Side-chain recognition between a minibinder and a TfoX C-terminal domain-containing protein

The target is a bacterial TfoX C-terminal domain-containing protein, with the sequence: MKLTEMRNIGKEMANKLHSIGITTPEELQLAGSKEAFLRLRLTHENVCLVHLYALHGAIENLDYNQLPEKTKQELKSFSDQLK

The starting minibinder has the sequence: SNTLEGESEEAFRRRRARDRREMEKYKAEFEARVREASRRAAGASAGGRAALKRDIERAHDDLEDSFIKTYPDVDLLFDVMSDAYSALEAFKRQ

All structures and binding effects described here are predicted by computation, and none has been measured.

The first candidate carries Val74Tyr and Asp75Ser in the binder's third helix, a pair predicted to reduce affinity. Val74 rests against target Asn8 and Tyr64, while Asp75 grazes target Gly10. The mutant cannot be placed reliably on the target, so no new contacts explain the loss. The starting design remains the parent sequence.

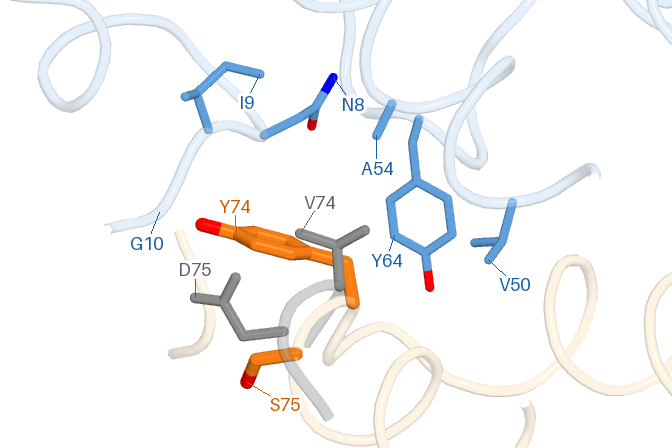
Val74Tyr and Asp75Ser near target Asn8, Gly10 and Tyr64, with old side chains gray, new ones orange and target residues blue. Throughout, dashed lines are the polar contacts of just the one model drawn; the discussion ignores those that don't recur across predictions.

The Val74Gly variant, set against the parent sequence, is predicted to bind about equally well. Glycine keeps only a faint contact with target Tyr64, and binder Glu64 loses its hydrogen bond to target Val50. New backbone hydrogen bonds from binder Ser1 to target Thr4, Met6 and Ile9 may compensate. The mutation is not retained.

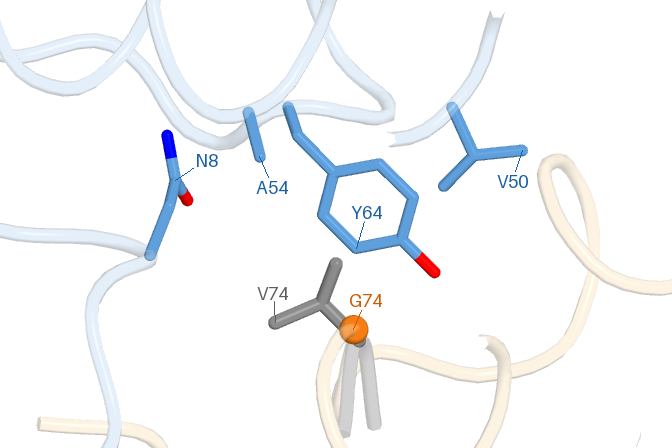
Val74Gly among target Asn8, Val50, Ala54 and Tyr64.

Introduced into the third helix, Leu77Val produces a large gain in predicted binding. Leucine touches target Val50 and Tyr64, whereas valine touches only Val50. The contacts alone do not explain the gain, though a shorter hydrophobic side chain may let the helix settle more comfortably. This candidate becomes the parent sequence.

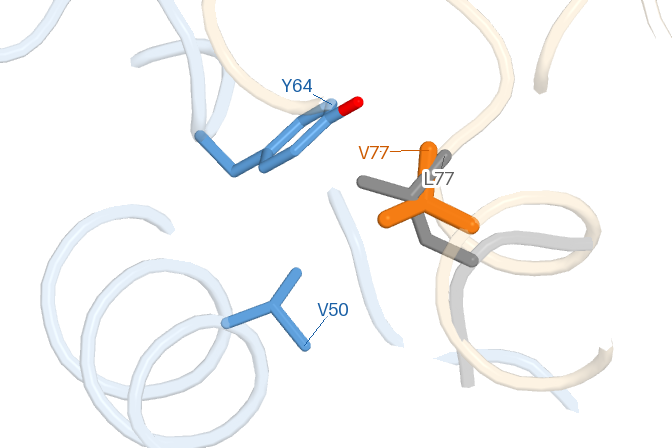
Leu77Val beside target Val50 and Tyr64.

Ser86His, farther along that helix, is classed as strongly affinity-reducing in the prediction. Serine forms a hydrogen bond with target Asn46, which histidine only brushes. The bulkier ring probably cannot put a polar atom where the small hydroxyl sits, and Ser86 stays.

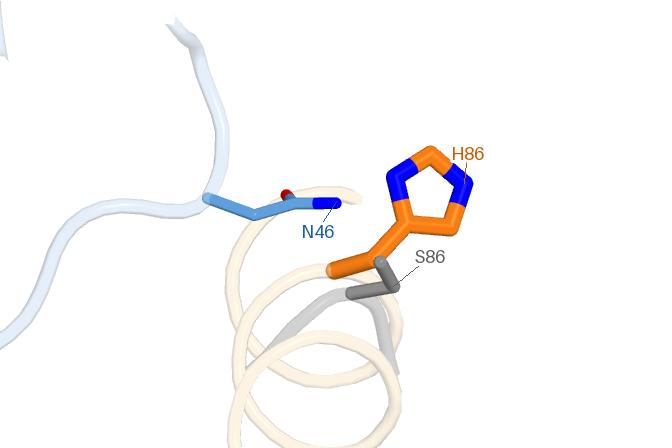
Ser86His beside target Asn46.

Compared with the parent sequence, the Val77Asn variant is modelled as a far weaker binder. Asparagine still meets target Val50 and adds a hydrogen bond to target Tyr64, but binder Glu64 loses its bond to the Val50 backbone. Binder Phe78 and Tyr85 also part from target Ala54 and Cys48, respectively. A polar amide seems ill suited to this hydrophobic patch.

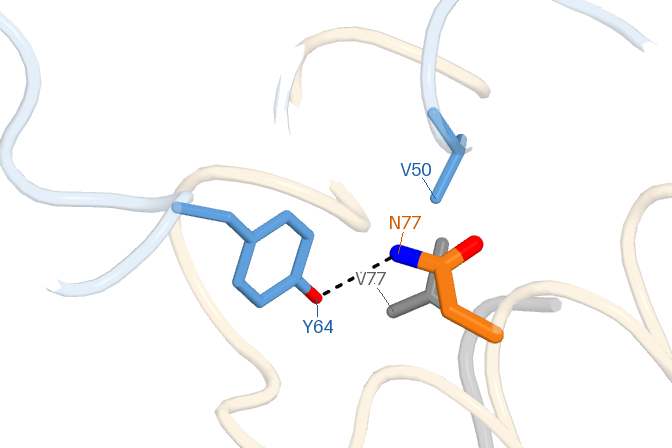
Val77Asn with target Val50 and Tyr64.

Placed in the parent sequence, Val74Trp produces a large loss in computed binding. The indole keeps valine's contacts with target Asn8 and Tyr64 and extends to Ile9 and Gly10, while binder Ser82 loses its hydrogen bond to target Asn46. Bulk here may displace the third helix, at a cost the added contacts do not repay.

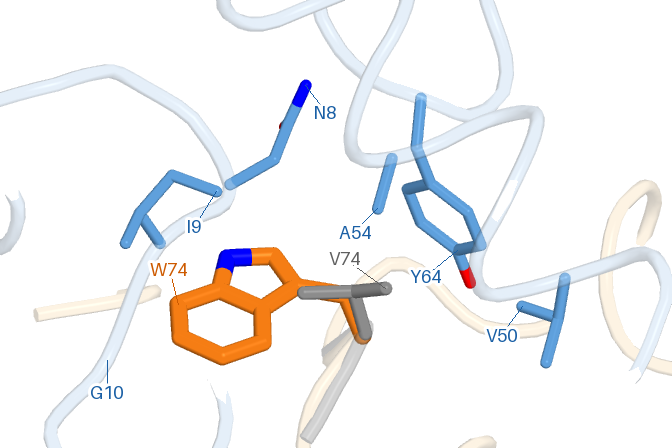
Val74Trp against target Asn8, Ile9, Gly10 and Tyr64.

For Tyr71Leu, in the loop before the third helix, together with Ser82Thr, the predicted effect is a sharp reduction in affinity. Leu71 preserves the backbone hydrogen bond to target Tyr64 and adds one to Asn65. Thr82 touches target Asn46 but lacks serine's hydrogen bond to it. The extra methyl may misalign the hydroxyl, although neither mutation is tested alone.

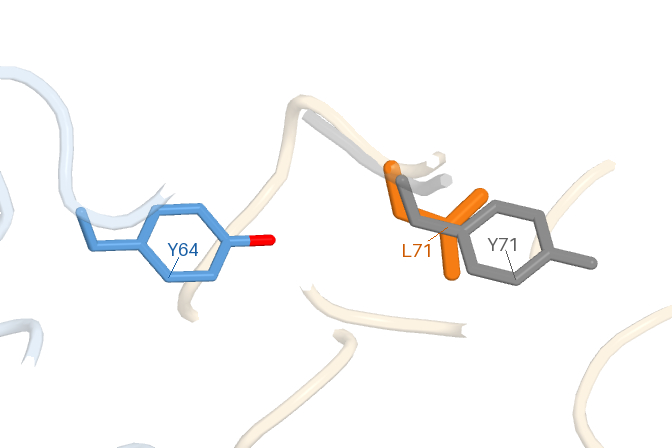
Tyr71Leu beside target Tyr64.

The Ile68Ala variant, altered in the second helix, is expected to bind far more weakly than the parent sequence. Isoleucine nestles among target Val50, Tyr53, Tyr64 and Asn65, while alanine reaches only the tyrosines. Truncation probably leaves this largely hydrophobic hollow underfilled.

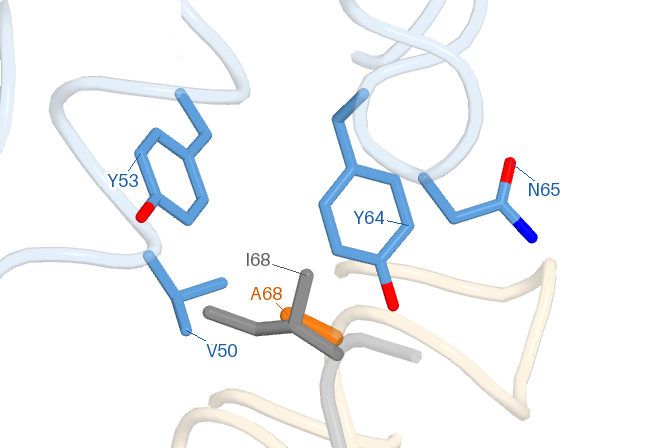
Ile68Ala among target Val50, Tyr53, Tyr64 and Asn65.

Introduced together, Tyr71Leu and Tyr85Phe produce a loss in predicted binding. Leu71 again adds a backbone hydrogen bond to target Asn65, and Phe85, in the third helix, lies against target Asn46 and Cys48 just as tyrosine does. These contacts do not account for the decline. Both binder tyrosines are kept.

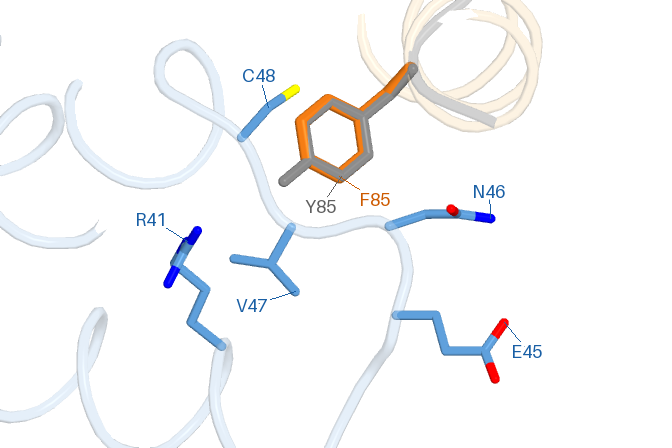
Tyr85Phe near target Arg41, Asn46 and Cys48.

Glu64Val in the second helix, paired with Asp73Leu in the following loop, is computed to be affinity-reducing. Glutamate accepts hydrogen bonds from the backbone of target Leu49 and Val50. Valine cannot, and instead leans on target Val50 and Tyr53. Position 73 gives up a marginal contact with target Tyr64. The missing hydrogen bonds are a plausible cause, but the pairing leaves this open.

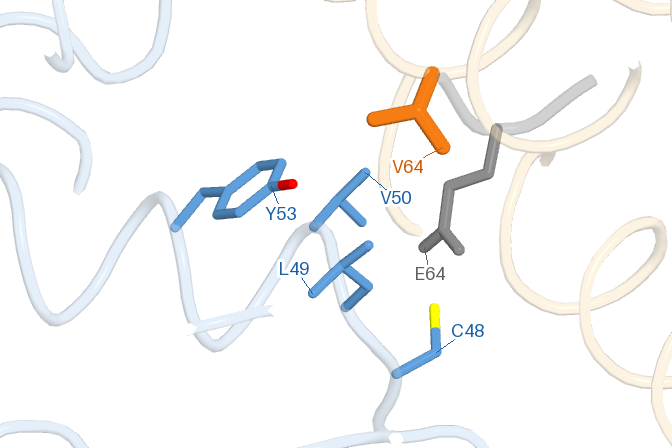
Glu64Val near target Cys48, Leu49, Val50 and Tyr53.

The variant with Val74Ala and Glu89Leu, set against the parent sequence, is a stronger binder in the prediction. Alanine retains valine's contacts with target Asn8 and Tyr64 with less bulk. Leu89, late in the third helix, grazes target Glu45, where glutamate has no steady contact and may be repelled. Binder Ser1 also gains backbone hydrogen bonds with target Thr4, Met6 and Asn8. Either mutation could be responsible, and both enter the parent sequence.

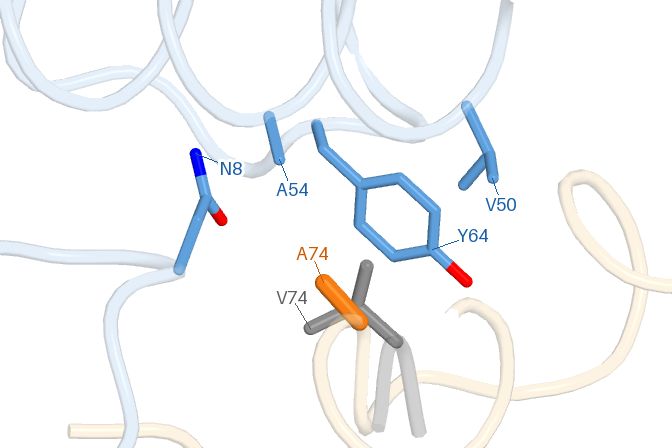
Val74Ala among target Asn8, Val50, Ala54 and Tyr64.

In this parent sequence, Glu64Phe and Asp75Tyr produce a large loss in modelled binding. Glu64 hydrogen-bonds to the backbone of target Leu49 and Val50, and Asp75 now does likewise at target Gly10, Glu12 and Met13. The mutant yields no dependable arrangement of the complex. Carboxylates are good partners for exposed backbone NH groups, a role the aromatic replacements presumably cannot fill.

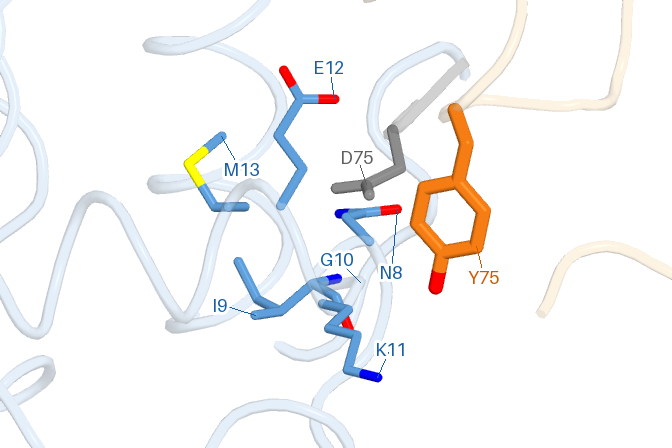
Asp75Tyr beside the target segment from Asn8 to Met13.

Asn2Glu, in the binder's N-terminal loop, is predicted to be affinity-reducing. Asparagine lies against target Asn8, whereas glutamate finds no lasting partner, and binder Ser1 loses its backbone bonds with target Thr4, Met6 and Asn8. The neutral amide may help hold the terminus against the target, and it stays.

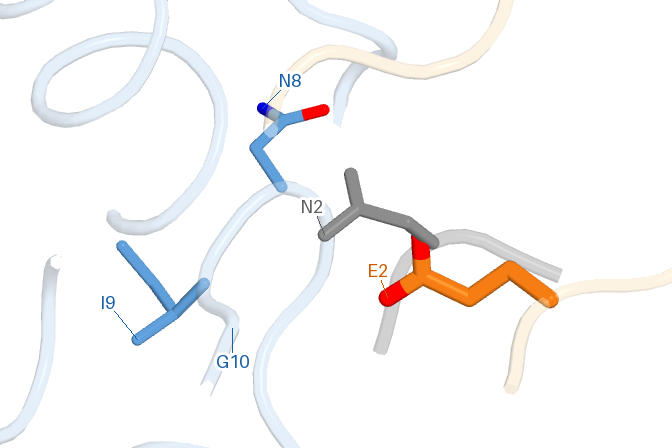
Asn2Glu near target Asn8, Ile9 and Gly10.

Relative to the parent sequence, the Asp75Thr variant is computed to be a weaker binder. Aspartate's hydrogen bonds to the backbone of target Gly10, Glu12 and Met13 give way to glancing contacts with Asn8 and Gly10, and binder Ser1 again loses backbone bonds. A short, neutral hydroxyl appears a poor substitute for a carboxylate at the start of this target helix.

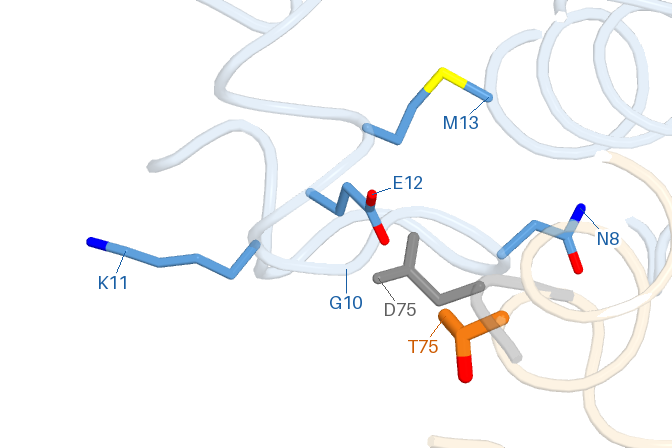
Asp75Thr near target Asn8, Gly10, Glu12 and Met13.

Introduced into the third helix, Phe78Ala produces a large gain in predicted binding. Phenylalanine contacts target Met13, Val50, His51 and Ala54, and alanine only His51. However, binder Ser82 gains a hydrogen bond to target His51, binder Asn2 bonds to the backbone of target Asn8, and binder Asp61 forms a salt bridge with target Lys76. Removing the ring may allow a closer overall fit. The mutation joins the parent sequence.

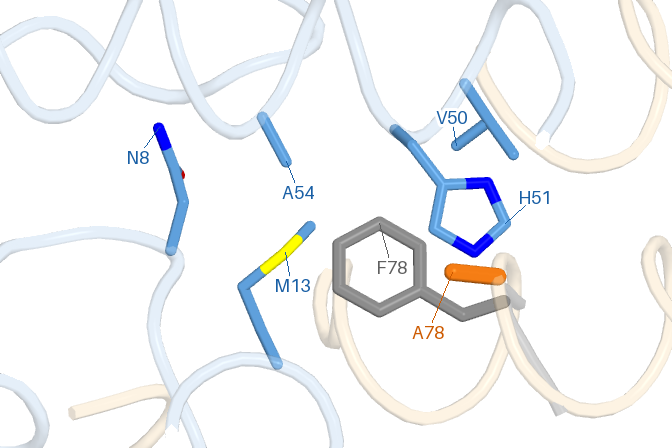
Phe78Ala among target Met13, Val50, His51 and Ala54.

The combination of Ile68Val and Asp75Phe is modelled as strongly affinity-reducing. Val68 loses isoleucine's contact with target Val50 and its backbone hydrogen bond to target Asn65. Phe75 rests on target Gly10 without any of aspartate's hydrogen bonds. Both changes may contribute, in line with Ile68Ala and Asp75Thr, and neither is kept.

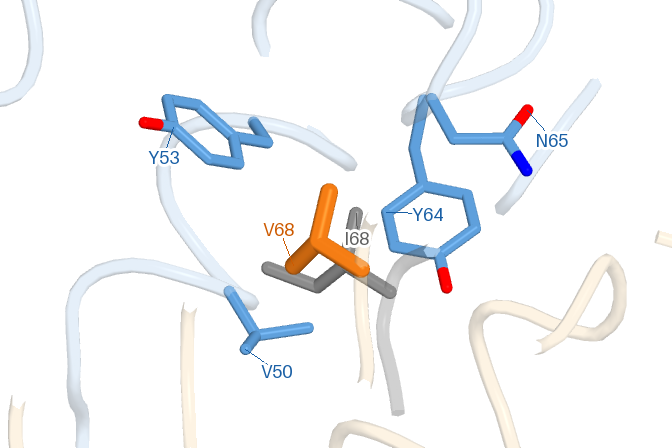
Ile68Val among target Val50, Tyr53, Tyr64 and Asn65.

The best design overall carries Val74Ala, Leu77Val, Phe78Ala and Glu89Leu. It has a confidently modelled interface and is predicted to bind far better than the start. Its sequence is: SNTLEGESEEAFRRRRARDRREMEKYKAEFEARVREASRRAAGASAGGRAALKRDIERAHDDLEDSFIKTYPDADLVADVMSDAYSALLAFKRQ

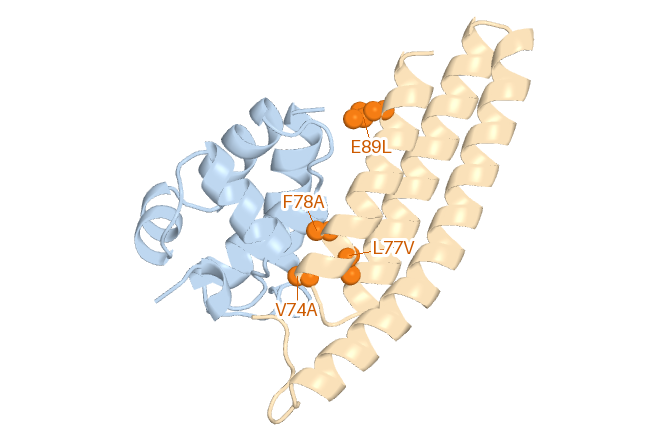
The final complex, with the target pale blue, the binder pale orange and side chains that differ from the start as orange spheres.

Against this target, the predictions favor compact, nonpolar side chains early in the binder's third helix: alanine at 74 against target Asn8 and Tyr64, valine at 77 against target Val50, and alanine at 78 against target His51. Position 68 needs more hydrophobic bulk, with isoleucine spanning target Val50, Tyr53 and Tyr64.

Around this core, they favor binder carboxylates at 64 and 75 to engage the target backbone, serines at 82 and 86 to bond with target Asn46, and asparagine at 2 beside target Asn8. Support for Glu64, Tyr71, Ala74, Ser82, Tyr85 and Leu89 in the binder is less direct, because it rests on paired mutations. The changes to avoid are large rings at 74, 78 or 86, a polar amide at 77, a shortened side chain at 68, and replacement of either backbone-binding carboxylate.